Redesigning an antibody against a bacterial endonuclease

The target was a bacterial endonuclease, an enzyme that cuts within nucleic acid strands, or possibly one domain of such a protein.

Target sequence: MYLYIVQSQKDFSFYIGTTERLMERLKEHNKGLSTFTRTKRPWILVYCEWYRSKTDCLKRERQLKKHKMGWRKIKERIKNSIMRG

Its site was rich in positive charge. Helices supplied K65, K68, R72, K75 and K79, along with the aromatic W71. A strand presented F12, and loops contributed K10, D11, K40, I82, M83 and R84.

The binder was an antibody Fv, the paired heavy and light variable domains.

Starting design: VH: EVQLVQSGAEVKKPGESLKISCKGSGYIDPYTLIGWVRQMPGKGLEWMGIILLSKNRTRYSPSFQGQVTISADKSISTAYLQWSSLKASDTAMYYCARTSLIRDNDNFWGQGTLVTVSS VL: DIQMTQSPSSLSASVGDRVTITCRASQSVRFELNWYQQKPGKAPKLLIYAADDLQSGVPSRFSGSGSGTDFTLTISSLQPEDFATYYCQQYLDPPQTFGQGTKVEVK

Heavy-chain residues carry the prefix H:, light-chain residues L:, and target residues none, with numbering sequential along each chain. All structures and binding effects here came from computation, not experiment. Each round added mutations to the reference, the best design so far, and was compared with it.

Round 1 tried H:I102L + L:P94A. H:I102, in CDR-H3, rested against K79, and L:P94, in CDR-L3, against D11. Predicted binding was essentially unchanged, and the starting design remained the reference. The leucine reached K75 as well as K79, while the alanine still touched D11. Both replacements were nonpolar and probably did much the same job as the originals.

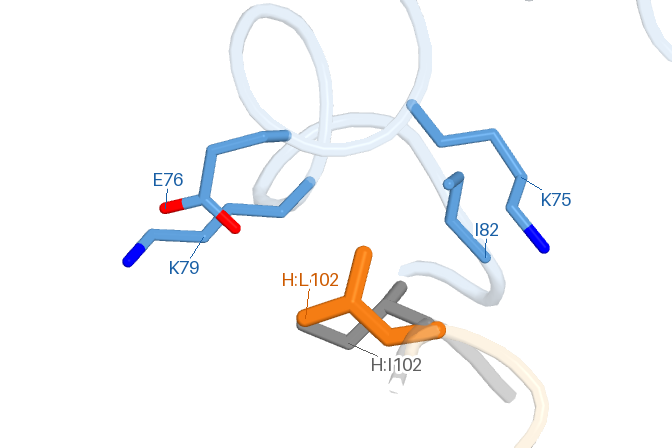
H:I102L near K75, K79 and I82, with the old side chain in gray, the new one in orange and target residues in blue. Only one of the repeated predictions is pictured each time, with dashes for its possible hydrogen bonds; the text follows the consensus of the predictions, so the two can differ.

Round 2 made L:R30I + L:E32D in CDR-L1, where L:R30 lay against K65 and L:E32 grazed W71. The variant was predicted to bind much more weakly and was dropped. No reliable pose emerged, so its contacts were unknown. Both side chains became shorter and may have lost their reach to the target.

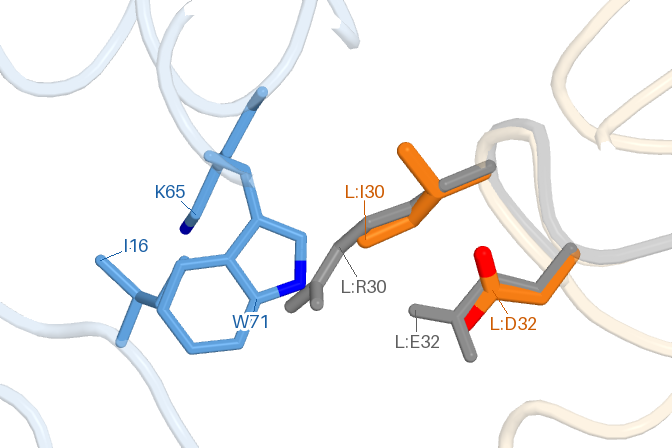
L:R30I + L:E32D with target residues I16, K65 and W71.

In round 3, L:A50W + L:D52K altered CDR-L2. The backbone of L:A50 hydrogen-bonded to K68, and L:D52 formed a salt bridge with the same lysine. The pair was predicted to destabilize the complex severely, leaving its geometry uncertain. Reversing the charge beside K68 would replace attraction with repulsion, and tryptophan may have crowded a spot where the backbone approached closely.

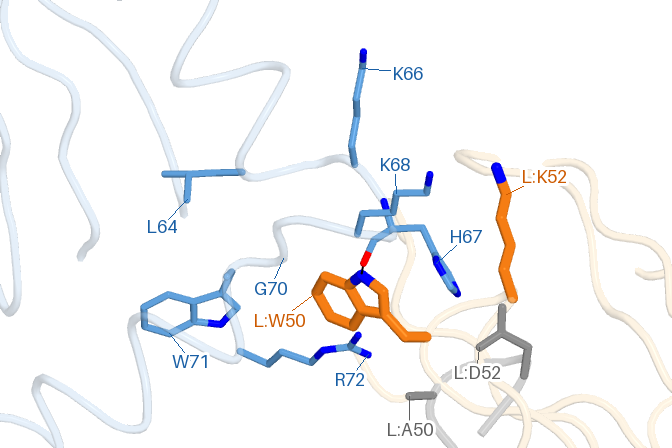
L:A50W + L:D52K among H67, K68, W71 and R72.

Round 4 combined H:L52F in CDR-H2 with H:L101A in CDR-H3. Both leucines packed against F12 and M83. Weaker binding was predicted, and the reference stood. The model could not place this variant with confidence. Alanine may have left a gap in the hydrophobic contact that a rigid phenylalanine on another loop could not fill.

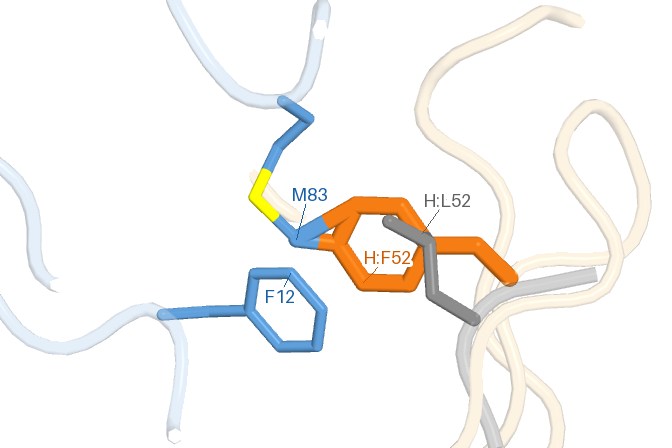
H:L52F beside F12 and M83.

Round 5 tested L:R30K + L:D53Y. L:R30 contacted K65, while L:D53 in CDR-L2 made salt bridges to K68 and R72. These mutations were predicted to destabilize the complex greatly, and no dependable pose was found. Losing an acid between basic residues is a plausible cause, though even the conservative change from arginine to lysine could have contributed.

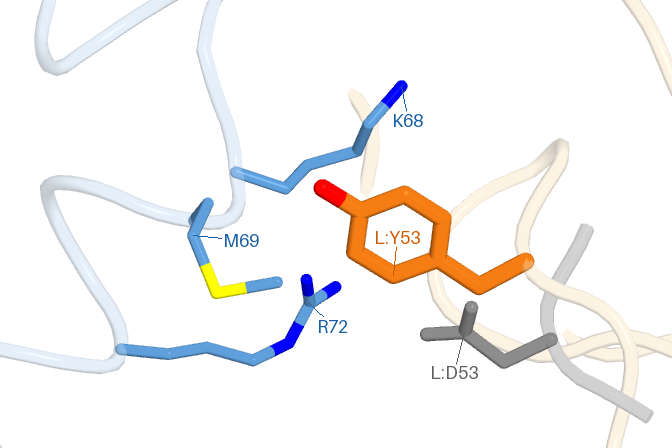
L:D53Y with K68, M69 and R72.

Round 6 introduced H:R57L + L:F31E. H:R57, in CDR-H2, hydrogen-bonded to the Q9 backbone and leaned on F12. L:F31, in CDR-L1, packed against K68 and W71. The design was predicted to bind far more weakly, with no clear binding geometry. Leucine's side chain cannot donate a hydrogen bond, and glutamate, despite the lysines nearby, was probably a poor substitute for a ring against tryptophan.

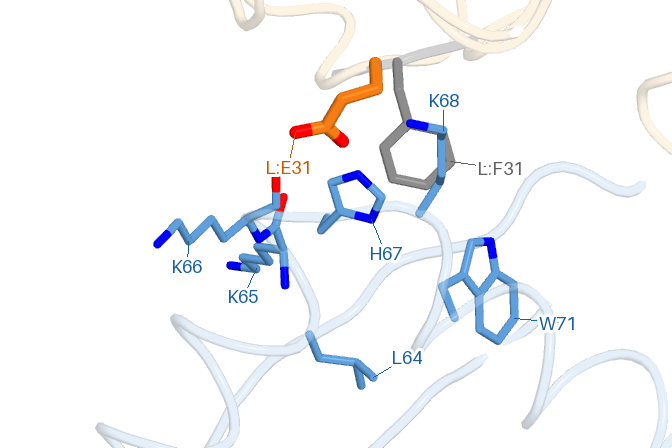
L:F31E near K65, K68 and W71.

H:I50V + H:L101K followed in round 7. H:I50 in CDR-H2 touched F12, and H:L101 touched both F12 and M83. The prediction was a sharply destabilized complex, without a trustworthy pose. Burying a lysine's charge costs favorable interactions with water, which may have mattered here, while valine offered F12 less surface.

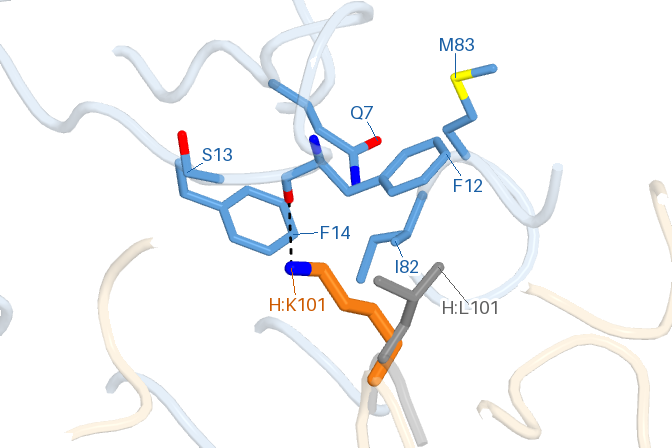
H:L101K with F12, F14, I82 and M83.

Round 8 paired H:L101Y + L:F31D, replacing the leucine on F12 and M83 and the phenylalanine on K68 and W71. Much weaker binding was predicted, and the pose was unresolved. Tyrosine may have been too bulky, or aspartate too small and polar. H:L101 had now been made smaller, charged and larger, with a loss each time, although always alongside another mutation.

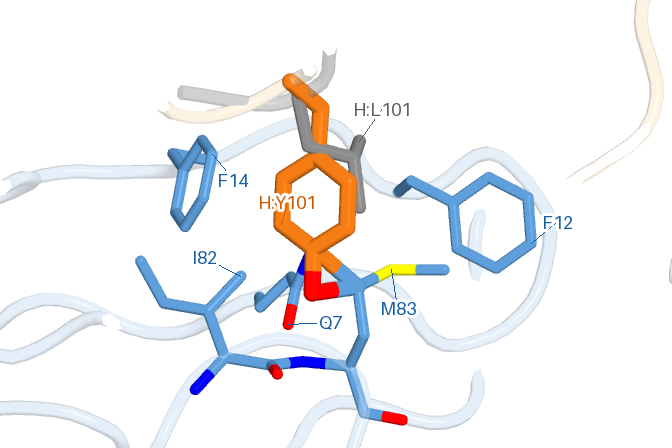
H:L101Y near F12, F14, I82 and M83.

Round 9 made L:A50N + L:L92I. L:A50 bonded to K68 through its backbone, and L:L92 in CDR-L3 only brushed S13. The combination was predicted to destabilize the complex strongly and gave no reliable structure. The original contacts do not readily explain so large a loss, since asparagine can offer the same backbone bond.

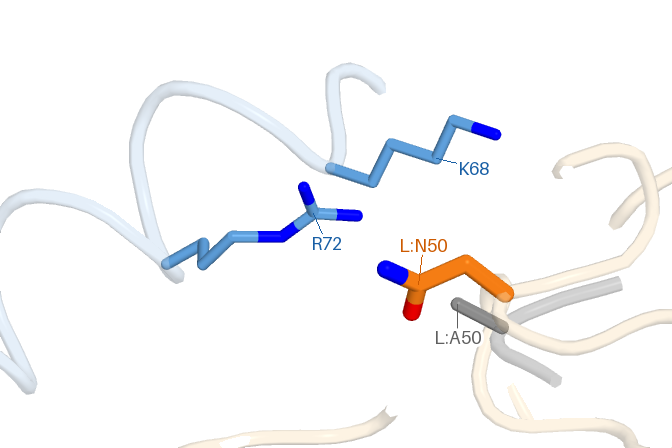
L:A50N beside K68 and R72.

In round 10, L:F31L + L:D52N changed the ring lying on K68 and W71 and an acid paired with K68. This variant was predicted to bind much more weakly, and its placement was uncertain. Asparagine resembles aspartate in shape but has no charge, so it could not preserve the salt bridge. The loss of the ring was another possible cause.

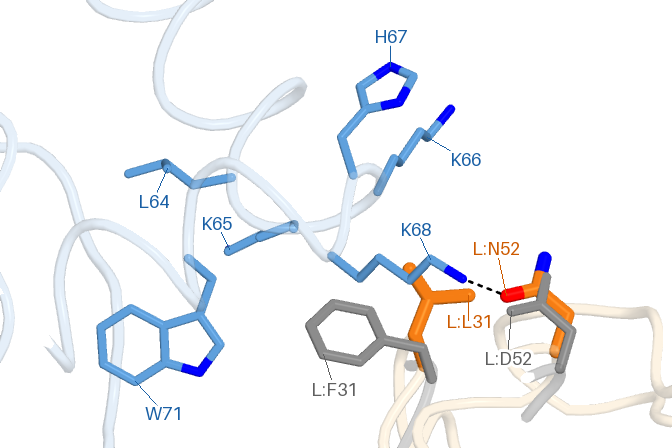
L:F31L + L:D52N with H67, K68 and W71.

Round 11 tried H:R59L + L:F31L. H:R59 in CDR-H2 packed against K10 and D11, bringing its positive charge close to that of K10, while L:F31 contacted K68 and W71. The variant was predicted to bind about as tightly as the reference, which was retained. H:L59 touched only D11, L:L31 shifted to H67, and H:I102 gained contact with K75. Leucine was thus tolerable at light position 31 in this setting, casting suspicion on L:D52N in round 10. However, relief of repulsion from K10 could have masked a cost.

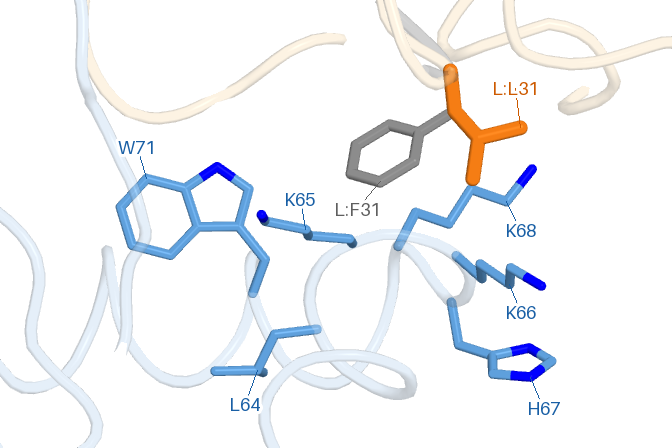
L:F31L near H67, K68 and W71.

Round 12 tested L:E32I + L:P94K. L:E32 made glancing contact with W71, and L:P94 sat against D11. A large destabilization of the complex was predicted, with no credible pose. Lysine might seem a natural partner for D11, but the pair removed an acid and added a base opposite an already positive site, which may have outweighed any local attraction.

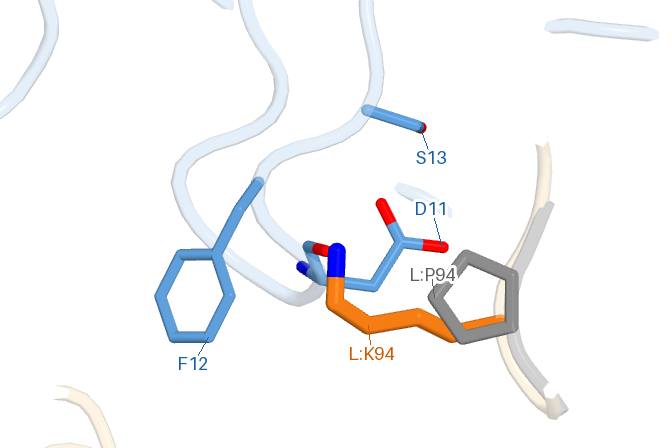
L:P94K, laid onto the earlier design's pose, with D11, F12 and S13.

Round 13 combined H:P30H + L:A50N. H:P30 in CDR-H1 rested on R84, and L:A50 made its backbone bond to K68. The design was predicted to bind more weakly and was set aside. The histidine found no stable contact. L:N50 kept the backbone bond and also packed against K68, but L:F31 lost W71. A larger residue at light position 50 may disturb nearby packing, which would fit rounds 3 and 9, though losing the proline could also have hurt.

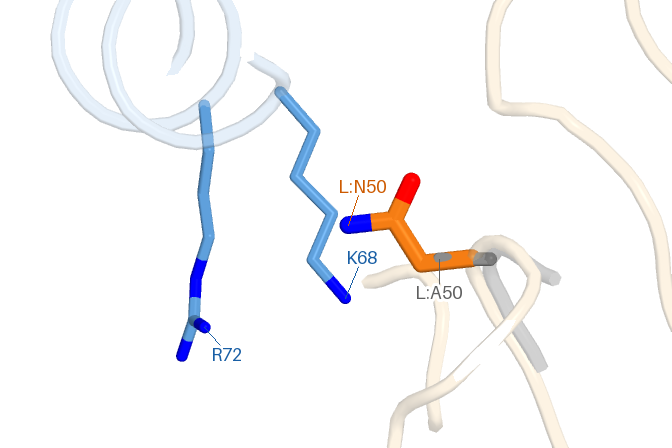
L:A50N with target residues K68 and R72.

Round 14 made L:R30G + L:Y49W. L:R30 lay along K65, and the framework residue L:Y49 skimmed R72. The mutations were predicted to destabilize the complex substantially, and no convincing pose resulted. Glycine removed the side chain that met K65 and may have loosened the loop, while tryptophan added bulk next to CDR-L2.

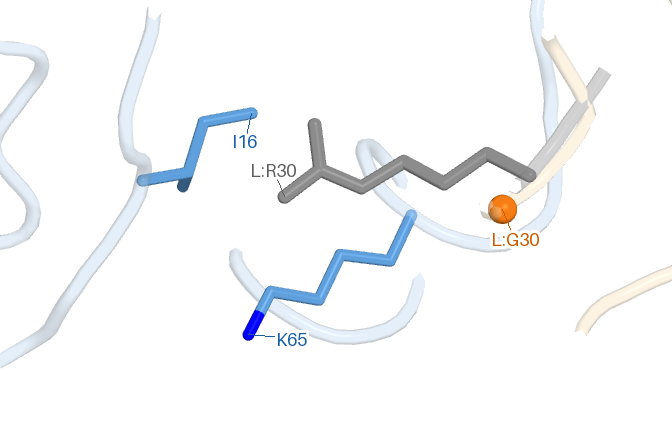
L:R30G near I16 and K65.

Round 15 introduced H:Y31W + H:I102L. H:Y31 in CDR-H1 hydrogen-bonded to the K79 backbone and packed against K79 and R84, while H:I102 touched K79. This design was predicted to bind more tightly and became the reference. H:W31 kept the hydrogen bond and the K79 packing but exchanged R84 for I82. H:L102 contacted K75, K79 and I82. The gain probably came from better coverage of I82 and the lysines' hydrocarbon stems. H:I102L had brought no gain in round 1, hinting at a role for tryptophan, but neither was tested alone.

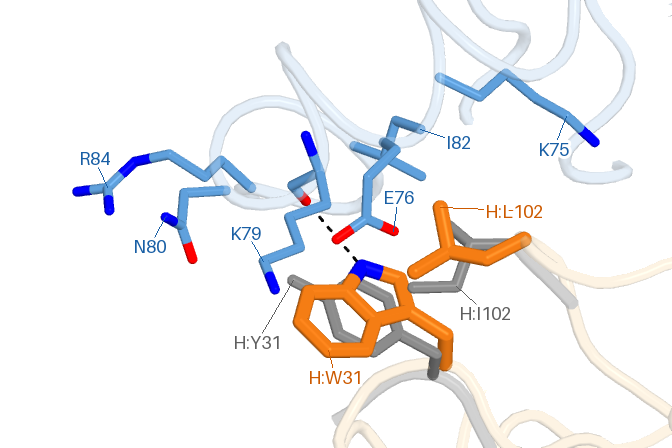
H:Y31W + H:I102L with K75, K79, I82 and R84.

Round 16 added H:R59Y + L:P94A. In the new reference, both original residues packed against D11. The pair was predicted to stabilize the complex and was carried forward. H:Y59 contacted K10 and D11, L:A94 stayed on D11, and H:R57 gained contact with M83. Tyrosine plausibly suited this spot by offering a broad surface without a positive charge near K10. The leucine of round 11 had also removed that charge but did not reach K10.

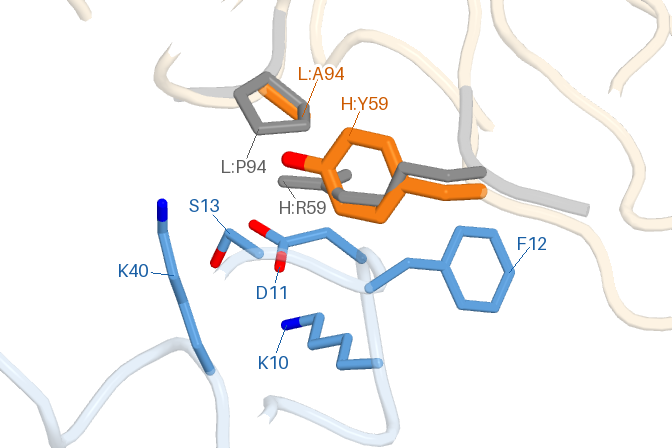
H:R59Y + L:P94A with K10, D11, F12 and K40.

Round 17 made L:D93E + L:Q96R in CDR-L3. L:D93 formed a salt bridge with K40 but sat close to the similarly charged D11, and L:Q96 had no persistent target contact. Tighter binding was predicted, making this the new reference. L:E93 kept the salt bridge without the close approach to D11. H:Y59 now also packed against K40, and L:A94 gained a backbone hydrogen bond to D11. The longer acid may have reached K40 with less repulsion. L:R96 made no lasting contact, so any contribution from it was probably indirect.

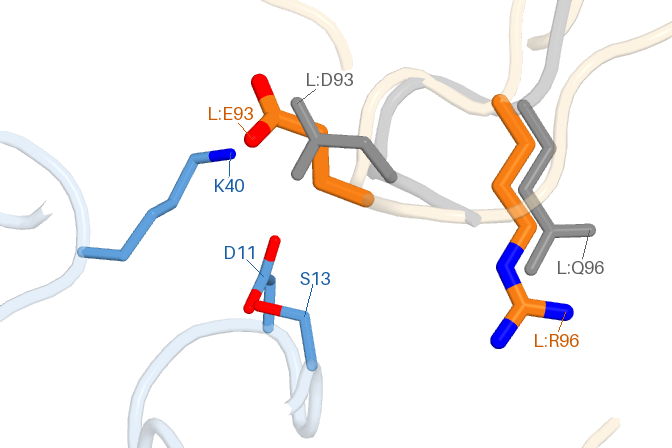
L:D93E + L:Q96R with D11, S13 and K40.

Round 18 tested H:L53P in CDR-H2 + H:R103Y in CDR-H3. Neither original residue consistently touched the target. The pair was predicted to leave the stability of the complex about the same and was not kept. H:Y103 hydrogen-bonded to E76, while the proline made no regular contact. The new bond may simply have replaced one to water, or been offset by the proline.

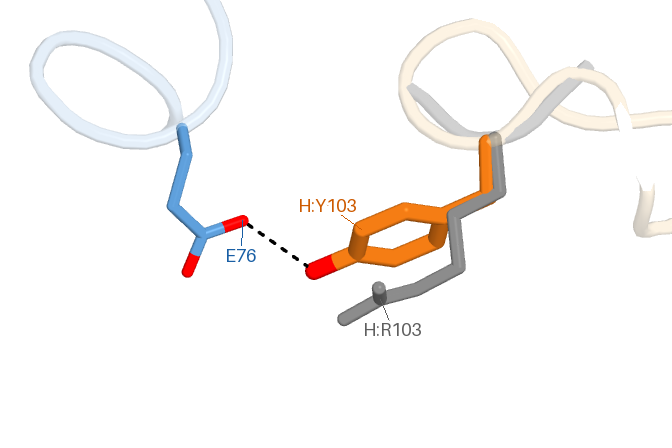
H:R103Y beside E76.

The best design overall was the reference from round 17, carrying H:Y31W + H:R59Y + H:I102L + L:D93E + L:P94A + L:Q96R. It was predicted to bind far more tightly than the starting design, with a confidently modelled interface.

Final design: VH: EVQLVQSGAEVKKPGESLKISCKGSGYIDPWTLIGWVRQMPGKGLEWMGIILLSKNRTYYSPSFQGQVTISADKSISTAYLQWSSLKASDTAMYYCARTSLLRDNDNFWGQGTLVTVSS VL: DIQMTQSPSSLSASVGDRVTITCRASQSVRFELNWYQQKPGKAPKLLIYAADDLQSGVPSRFSGSGSGTDFTLTISSLQPEDFATYYCQQYLEAPRTFGQGTKVEVK

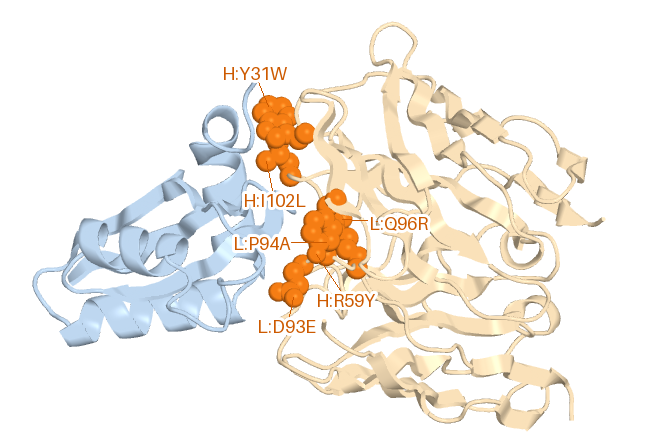
The whole final complex, with the target in pale blue, the binder in pale orange and side chains that differ from the start as orange spheres.

For this target, the predictions favored hydrophobic packing at one part of the site and well-placed acids at others, although paired mutations left individual contributions uncertain. Around F12 and M83, they favored keeping the aliphatic H:L33, H:I50, H:L52 and H:L101, together with H:R57. The surface formed by K75, K79 and I82 suited tryptophan at heavy position 31 combined with leucine at 102. Near K10, D11 and K40, the preferred set was tyrosine at heavy position 59, glutamate at light position 93 and a small alanine at 94, with L:R96 accompanying them.

Facing K65, K68, W71 and R72, the predictions favored retaining the long L:R30, a hydrophobic residue at light position 31, the small L:A50 and the acids L:D52 and L:D53. The changes to avoid were those that repeatedly accompanied weaker predicted binding: removing the acids from CDR-L2, enlarging L:A50, replacing L:R30, L:E32 or H:L101, and putting an acid in place of the ring on W71.